# Side-chain changes in a minibinder against a Paenibacillus cell division protein

The target is a cell division protein from Paenibacillus.

Target sequence: MLGRNKKLRQIDTLIGQGTTIEGQIKCQSSLRIDGKFQGEIEATGNVVIGEHGIAESNIHAREVIIAGKVLGDVTTKGHLMIMSSGQLHGNYTGPSIIIHEGAVFNGESRIEKIEPLSMMQESESSTSHKNNKQAG

Starting binder: QRRLMIAVFDEDEYEYLRELMARALERNGIDPEWLGGEDLTPEERREQRLMVEAYFKVLGELMLEGNPDPDDIDEEEFERRYDALADEYLAQ

Predicted structure:
């Protein structure tokens, strides 16, 4: 095995296009959804919602990449990336959100720690006037 | 309605991205002294935005291709893709 860069890649969980699953997924590696899932997702690795994937679910993961549609709240330890084809309808909590041009984010974000440059898309939803219960 | 990317990320990642941006500017004959400054010119803001867009586009593409998490991404491969895309964006 060359590389060891890891941990072995692991992502063995794929919900293919055309499949609908309901329930709870707890996964110690990464998960890709290209079909429809409803329920709860907890992964210690990454969760990727492909362009055709639909997750009606709260998602807790290290990184979350959304190229399809998510209805529910997302919590990450690292990035949430909403790709140009992606949509998130729900709230985000975590340290980093990247919203590509064309993406849809309809909800509020609670960012835990941020200093660098950002540009906000003018839509409905970002934290334009929050209660500032956090440090500010 | 704006169509700009929104990116919020931490300071350590910004410092790494700043190093990549500086190299891209230098490769393209641009003095990178303005990075991290205030009151950027419109051209400097455009260049910075393009380089930031290239960074997250490459990262997102690698993760969508089934690469594992960012800790597993080969740094040389990431930087090679980033450099190519940043140079392409800056040439437009």
């Amino acid at each position: 095995m060359l590389g060891r860069n890891k941990k072995l890649r692991q992502i063995d969980t794929l919900i293919g296009q055309g499949t609908t699953i309901e329930g709870q997924i707890k996964c110690q590696s990464s998960l890709r959804i290209d079909g429809k899932f409803q329920g709860e997702i907890e992964a210690t690795g990454n969760v990727v919602i492909g362009e055709h994937g639909i997750a009606e679910s709260n998602i807790h993961a290290r990184e979350v990449i959304i190229a399809g549609k998510v209805l529910g709240d997302v919590t990450t330890k690292g990035h949430l990336m909403i790709m140009s084809s992606g949509q998130l309808h729900g709230n985000y909590t975590g340290p980093s959100i990247i919203i590509h041009e064309g993406a849809v984010f309809n909800g509020e974000s609670r960012i835990e720690k941020i200093e660098p440059l950002s540009m906000m898309q003018e839509s409905e939803s970002s934290t334009s006037h929050k209660n500032n219960k956090q440090a500010g | 309605q704006r169509r700009l990317m929104i990116a919020v990320f931490d300071e350590d990642e910004y410092e790494y991205l700043r190093e990549l941006m500086a190299r891209a500017l230098e490769r393209n004959g641009i003095d990178p002294e303005w990075l991290g400054g205030e009151d950027l010119t419109p051209e400097e803001r455009r260049e910075q935005r393009l380089m930031v867009e290239a960074y997250f586009k490459v990262l997102g593409e690698l993760m969508l291709e089934g690469n594992p998490d960012p800790d597993d991404i080969d740094e040389e491969e990431f930087e090679r893709r980033y450099d190519a895309l940043a140079d392409e964006y800056l040439a437009q």

All structures and binding outcomes described here are computational predictions, and none has been measured.

## 1. L59Y/P68L

L59Y/P68L ranks better than the starting binder and becomes the parent. In the binder's second helix, Y59 keeps leucine's contact with target M81 and adds a hydrogen bond to E63. In the following loop, L68 retains proline's backbone bond to target N46, gains one to S30, and lies against D12, S30, R32 and V48. Either change could help, and the binder also shifts position.

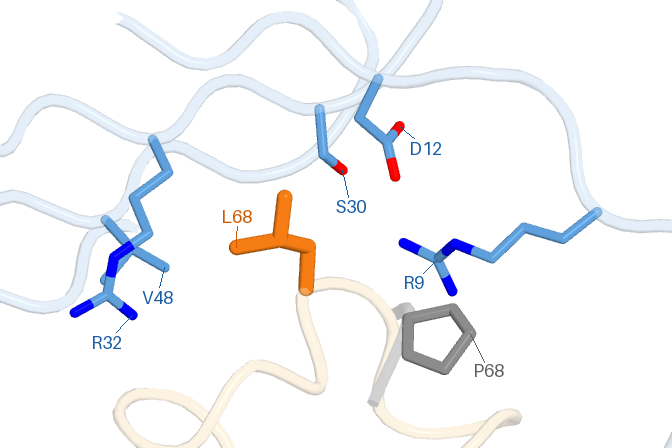
P68L beside target D12, S30, R32 and V48, with the old side chain gray, the new one orange and target residues blue. The close-ups each come from a single predicted structure, whose polar contacts are dashed; some don't hold up in repeat predictions, and the text doesn't count them.

## 2. Y14F/D69E

Y14F/D69E ranks about level with the parent, which is retained. F14, in the first helix, meets target L117, S118 and M119, where tyrosine only grazed L117. The longer acid at loop position 69 hydrogen-bonds to target S30. These added contacts bring no net predicted benefit.

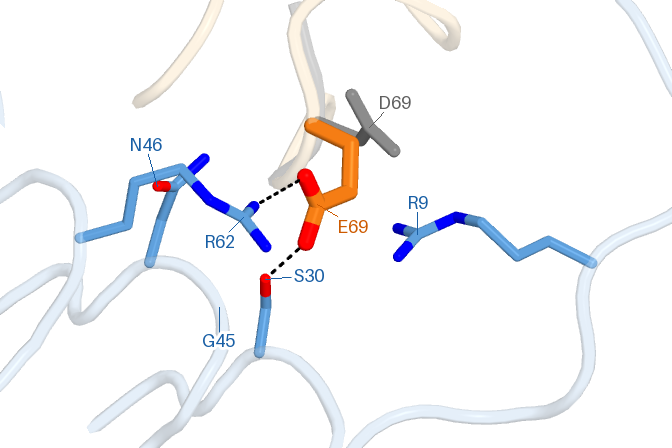
D69E near target S30, N46 and R62.

## 3. L68Q/I73Q

Predicted affinity is essentially unchanged by L68Q/I73Q, and the parent stays. Both binder positions lie in loops. Polar Q68 gives up leucine's contacts, while position 73 remains peripheral. In the shifted complex, binder Y59 reaches target M1 and H79, which may compensate. L68 therefore appears dispensable here.

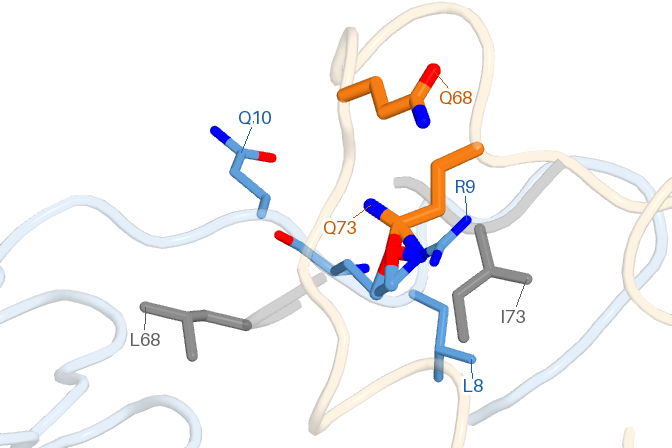
L68Q/I73Q near target L8, R9 and Q10, with the old binder superposed on the new pose.

## 4. F56L/L64F

F56L/L64F is predicted to bind far worse and is discarded. In the parent's second helix, F56 covers target H79, M81 and I98, while L64 sits against I65 and A67. Shrinking the former could leave a gap, and enlarging the latter could cause crowding. The variant cannot be placed reliably, so both explanations remain conjecture.

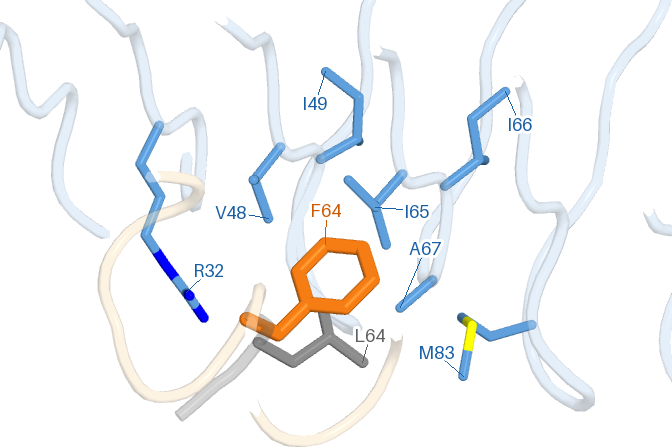
L64F among target R32, V48, I65, A67 and M83, with the variant superposed on the earlier pose.

## 5. L4Y/Y14W

L4Y/Y14W gives a predicted gain and is carried forward. On the binder's strand, Y4 preserves leucine's backbone pairing and side-chain contact with target I99. It also reaches I97 and hydrogen-bonds to H129. W14, in the first helix, has no persistent partner, so Y4's broader surface is the likelier cause, although it is not tested alone.

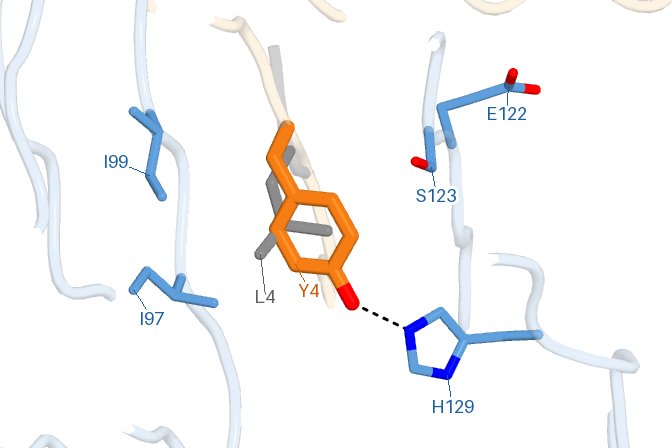
L4Y beside target I97, I99 and H129.

## 6. I6L/L68M

I6L/L68M makes no appreciable difference to the ranking and is not kept. Strand residue L6 still pairs with target I97 and touches I111, but loses the backbone bond to S96. Loop residue M68 retains the backbone bonds to target S30 and N46 with a narrower side-chain footprint. Similar hydrophobic residues seem acceptable at both sites.

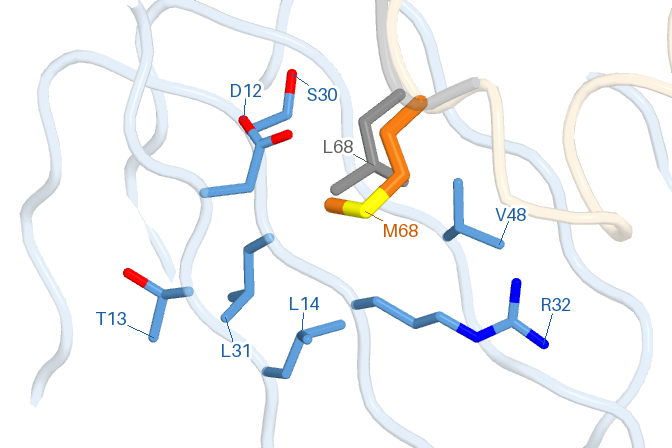
L68M near target D12, S30, R32 and V48.

## 7. E13L/R49K

E13L/R49K ranks worse, leaving the parent in place. In the first helix, E13 hydrogen-bonds to target H79, which leucine cannot do with its side chain. Position 49, in the second helix, loses only a marginal contact with target E124. The missing H79 bond is a plausible cause, though binder D72 also loses a salt bridge to target R9.

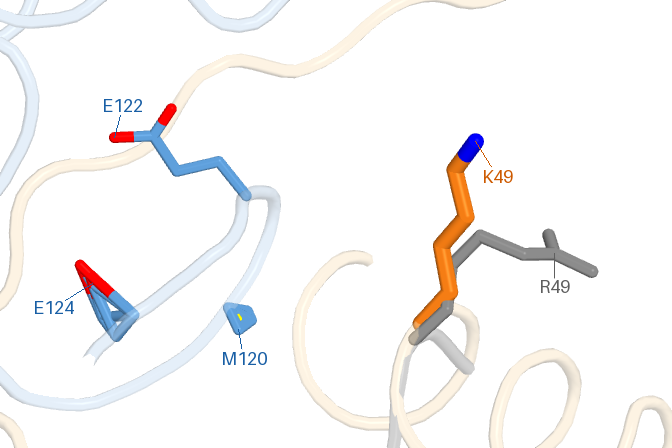
R49K near target M120, E122 and E124.

## 8. R3A/R49F

Predicted affinity is higher with R3A/R49F, the new parent. On the strand, A3 still touches target E101 but forfeits arginine's salt bridge, and helical F49 only brushes target T127. Meanwhile, binder Q1 gains a backbone bond to target G102. The small alanine may let the strand's end settle closer.

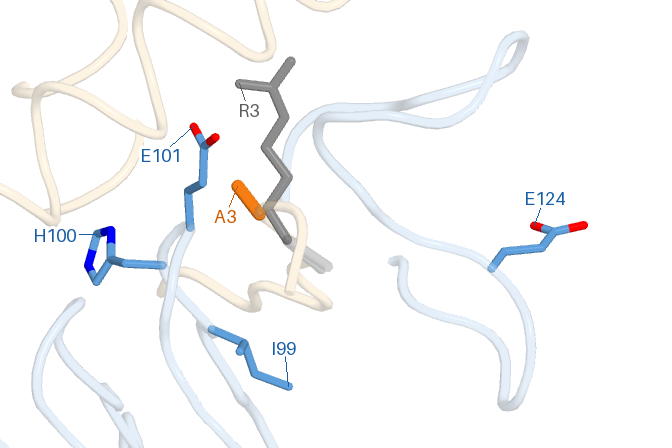
R3A beside target I99, H100 and E101.

## 9. Y4R/A7P

Y4R/A7P produces a large predicted loss and is dropped. Both changes fall on the binder's strand. R4 forms a salt bridge with target E101 in place of tyrosine's pairing with I99. Position 7 had little contact, but proline lacks a backbone NH and suits strands poorly. The binder docks differently, consistent with disrupted strand pairing.

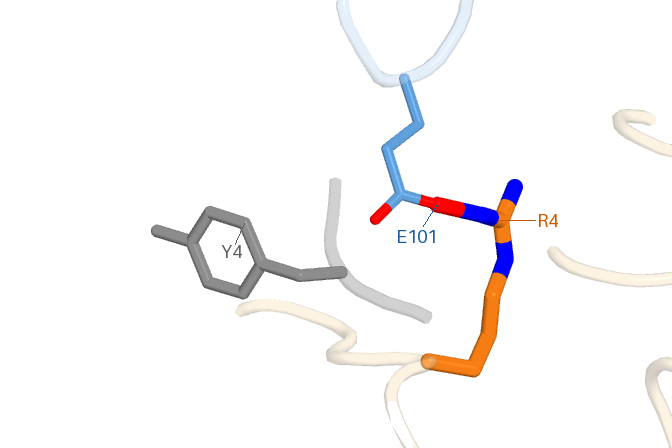
Y4R and target E101, with the old binder superposed on the new pose.

## 10. F9L/R45Q

The parent is kept over F9L/R45Q, which is predicted to bind worse. On the strand, F9 rests against target H79, whereas the smaller leucine hardly reaches it. Neighbouring V8 also loses its backbone bond to target S96. Position 45, in the second helix, had only fleeting contacts, making the lost ring the stronger suspect.

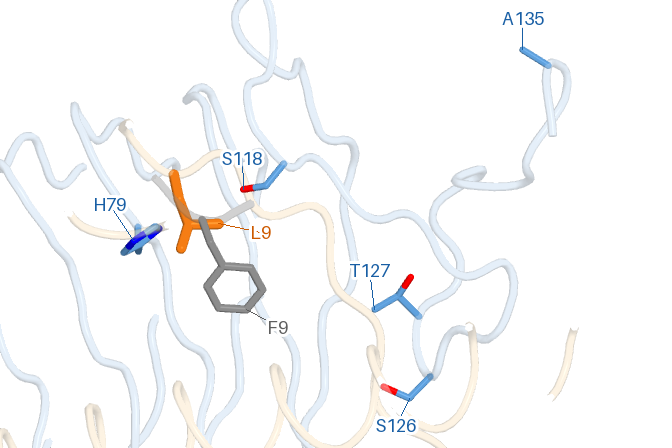
F9L near target H79 and S118.

## 11. A3H/G66D

A3H/G66D ranks far worse and is set aside. On the strand, H3 adds a hydrogen bond to target E101, but the Q1 bond to target G102 disappears. In the loop, D66 makes no lasting contact, and nearby L68 loses its backbone bonds to target S30 and N46. The loop may need a conformation that glycine adopts more easily.

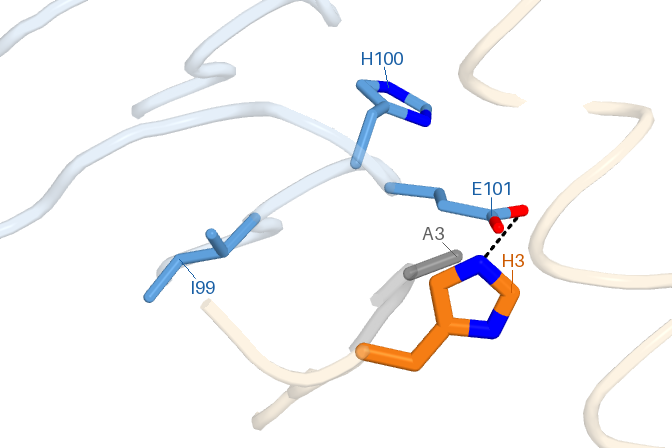
A3H beside target I99, H100 and E101.

## 12. A7D/L68V

Predicted affinity is much lower for A7D/L68V, so the parent stands. Loop residue V68 keeps contact with target S30, N46 and V48 but misses R32. D7 places a charged, poor strand former where alanine had little contact, and the binding mode changes. Since position 68 tolerates glutamine and methionine in earlier designs, D7 is the more probable culprit.

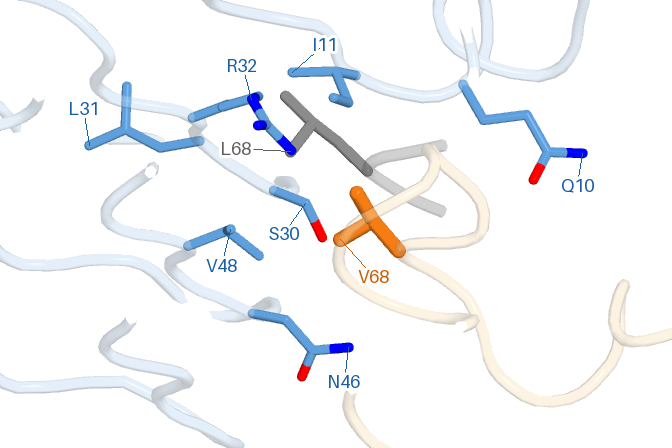
L68V near target S30, R32, N46 and V48.

## 13. E13S/W14R

A predicted loss follows E13S/W14R, both in the first helix, and neither is adopted. Serine seems too short to reproduce glutamate's bond to target H79, while position 14 has no stable partner before or after. Binder V8 also loses its bond to target S96. As in design 7, removing E13 accompanies a poorer ranking.

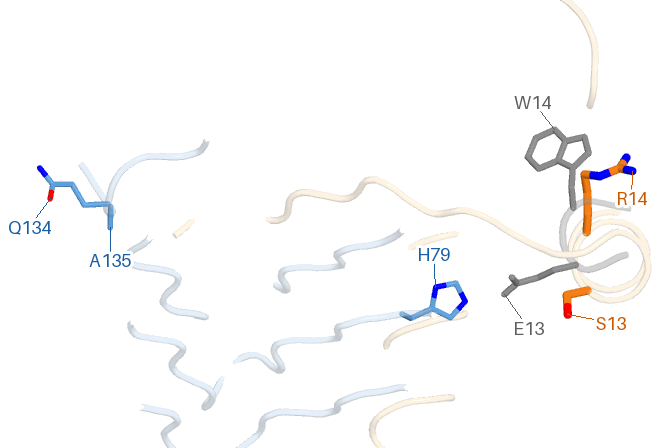
E13S/W14R near target H79, Q134 and A135.

## 14. A3V/F9L

A3V/F9L, a pair of strand changes, ranks worse and is not retained. V3 touches target E101 as alanine does, yet the Q1 bond to target G102 is lost. L9 gives up phenylalanine's contact with target H79. Either extra bulk at position 3 or the missing ring could be responsible.

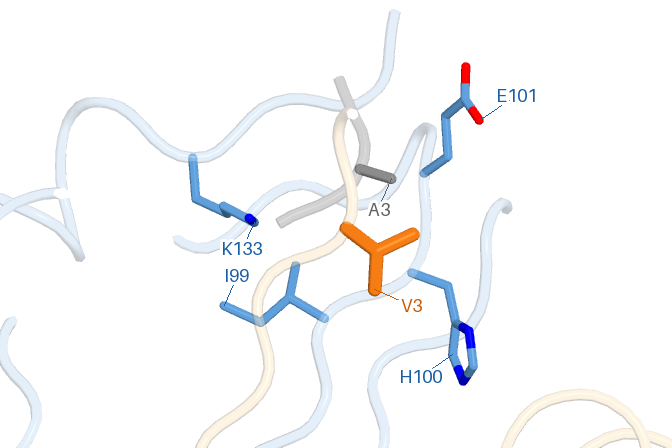
A3V beside target I99, H100 and E101.

## 15. A3H/F49Y

A3H/F49Y is predicted to bind worse than the parent, which remains. Strand residue H3 still meets target E101, and helical position 49 loses only a faint contact with target T127. However, binder Q1 and V8 lose their backbone bonds to G102 and S96, again suggesting that a larger residue at position 3 unsettles the strand.

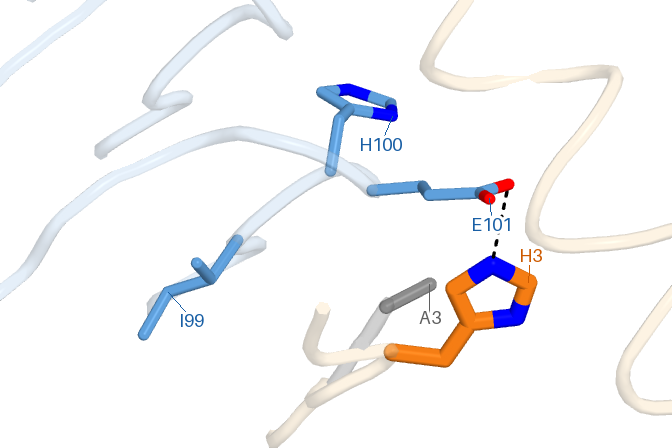
A3H next to target I99, H100 and E101.

## 16. A3Y/Y4K

With A3Y/Y4K the predicted loss is large, and the design is abandoned. On the strand, Y3 scarcely reaches target E101, and K4 loses tyrosine's pairing with target I99. Binder I6 now pairs with I99 instead of I97, and Q1 releases G102. The strand thus appears to slip along the target, though the changes cannot be separated.

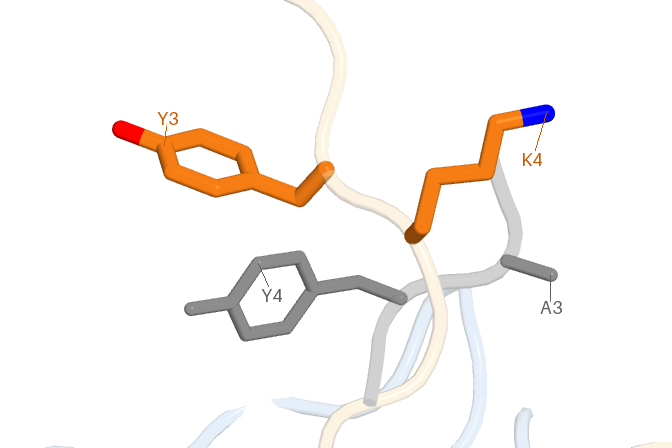
A3Y/Y4K, with the old binder superposed on the new pose and no target residue close enough to draw.

## 17. V52K/Y59K

V52K/Y59K ranks better and replaces the parent. Both changes lie in the second helix, where position 52 has no consistent target contact either way. K59 turns tyrosine's hydrogen bond with target E63 into a salt bridge, while its aliphatic stem still lies against M81. This charge match probably contributes. Binder L64 also gains contact with target V48, although I6 and L68 lose backbone bonds to S96 and S30.

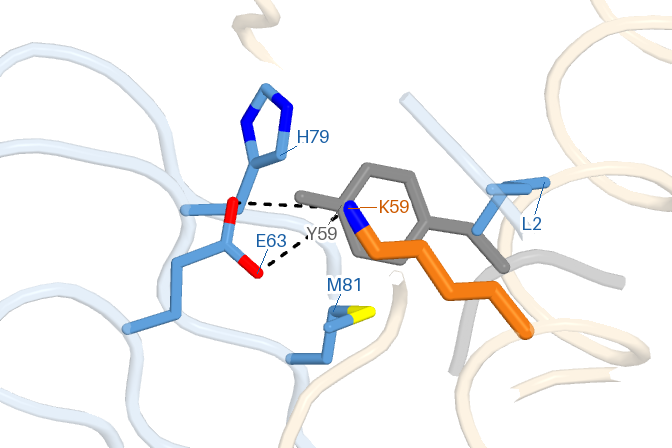
Y59K near target E63, H79 and M81.

## 18. I73V/D74V

I73V/D74V is predicted to bind far worse and goes no further. In this binder loop, I73 makes a backbone bond to target G3 that V73 lacks, while position 74 stays clear of the target. Binder V8 loses its bond to S96, and L68 its contact with R32. Adjacent valines may reshape the loop, but the contacts hardly explain so large a loss.

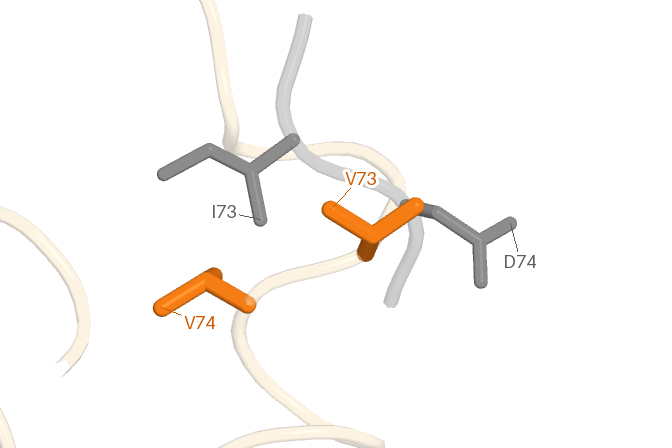
I73V/D74V, with the old binder superposed on the new pose and no target residue within drawing range.

## 19. V8T/D12E

V8T/D12E leaves predicted affinity about the same, and the parent is kept. Threonine, branched like valine, maintains the strand's backbone bond to target S96 and adds a hydrogen bond to the backbone of P95. Position 12, in the first helix, engages the target with neither acid. Both conservative changes appear tolerated.

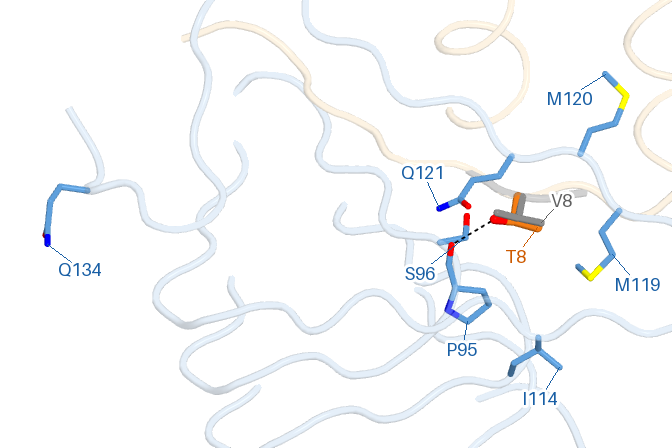
V8T near target P95 and S96.

## The final design and what the target favors

Design 17 is the best overall. It carries R3A/L4Y/Y14W/R49F/V52K/L59K/P68L, ranks far better than the starting binder, and has a confidently predicted interface.

Final binder: QRAYMIAVFDEDEWEYLRELMARALERNGIDPEWLGGEDLTPEERREQFLMKEAYFKVKGELMLEGNLDPDDIDEEEFERRYDALADEYLAQ

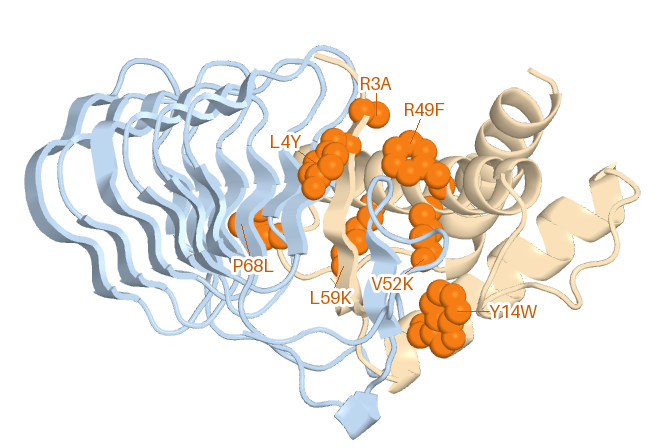
The final complex, with the target pale blue, the binder pale orange and the changed side chains as orange spheres.

Because every design combines changes, individual preferences remain inferences. The predictions favor a binder strand paired with target S96, I97 and I99, with Q1 bonded to G102. This strand suits a small residue at position 3, tyrosine at 4 and an aliphatic side chain at 6. Beside target H79, an aromatic ring at binder position 9 and glutamate at 13 are preferred.

The second helix covers a largely hydrophobic target surface, with F56 against M81 and I98, M63 against I65, and L64 against V48, I65, A67 and M83. Position 59 favors a long side chain whose polar or positive tip reaches target E63. In the following loop, leucine or methionine at 68 fits beside target R32, although glutamine is tolerated.

The predictions argue against bulk at binder position 3, positive charge at 4, proline or aspartate at 7, and replacing G66 with aspartate. They also disfavor the combinations F56L/L64F and I73V/D74V. An added side-chain bond seems to offer little when it comes at the expense of backbone pairing along the strand.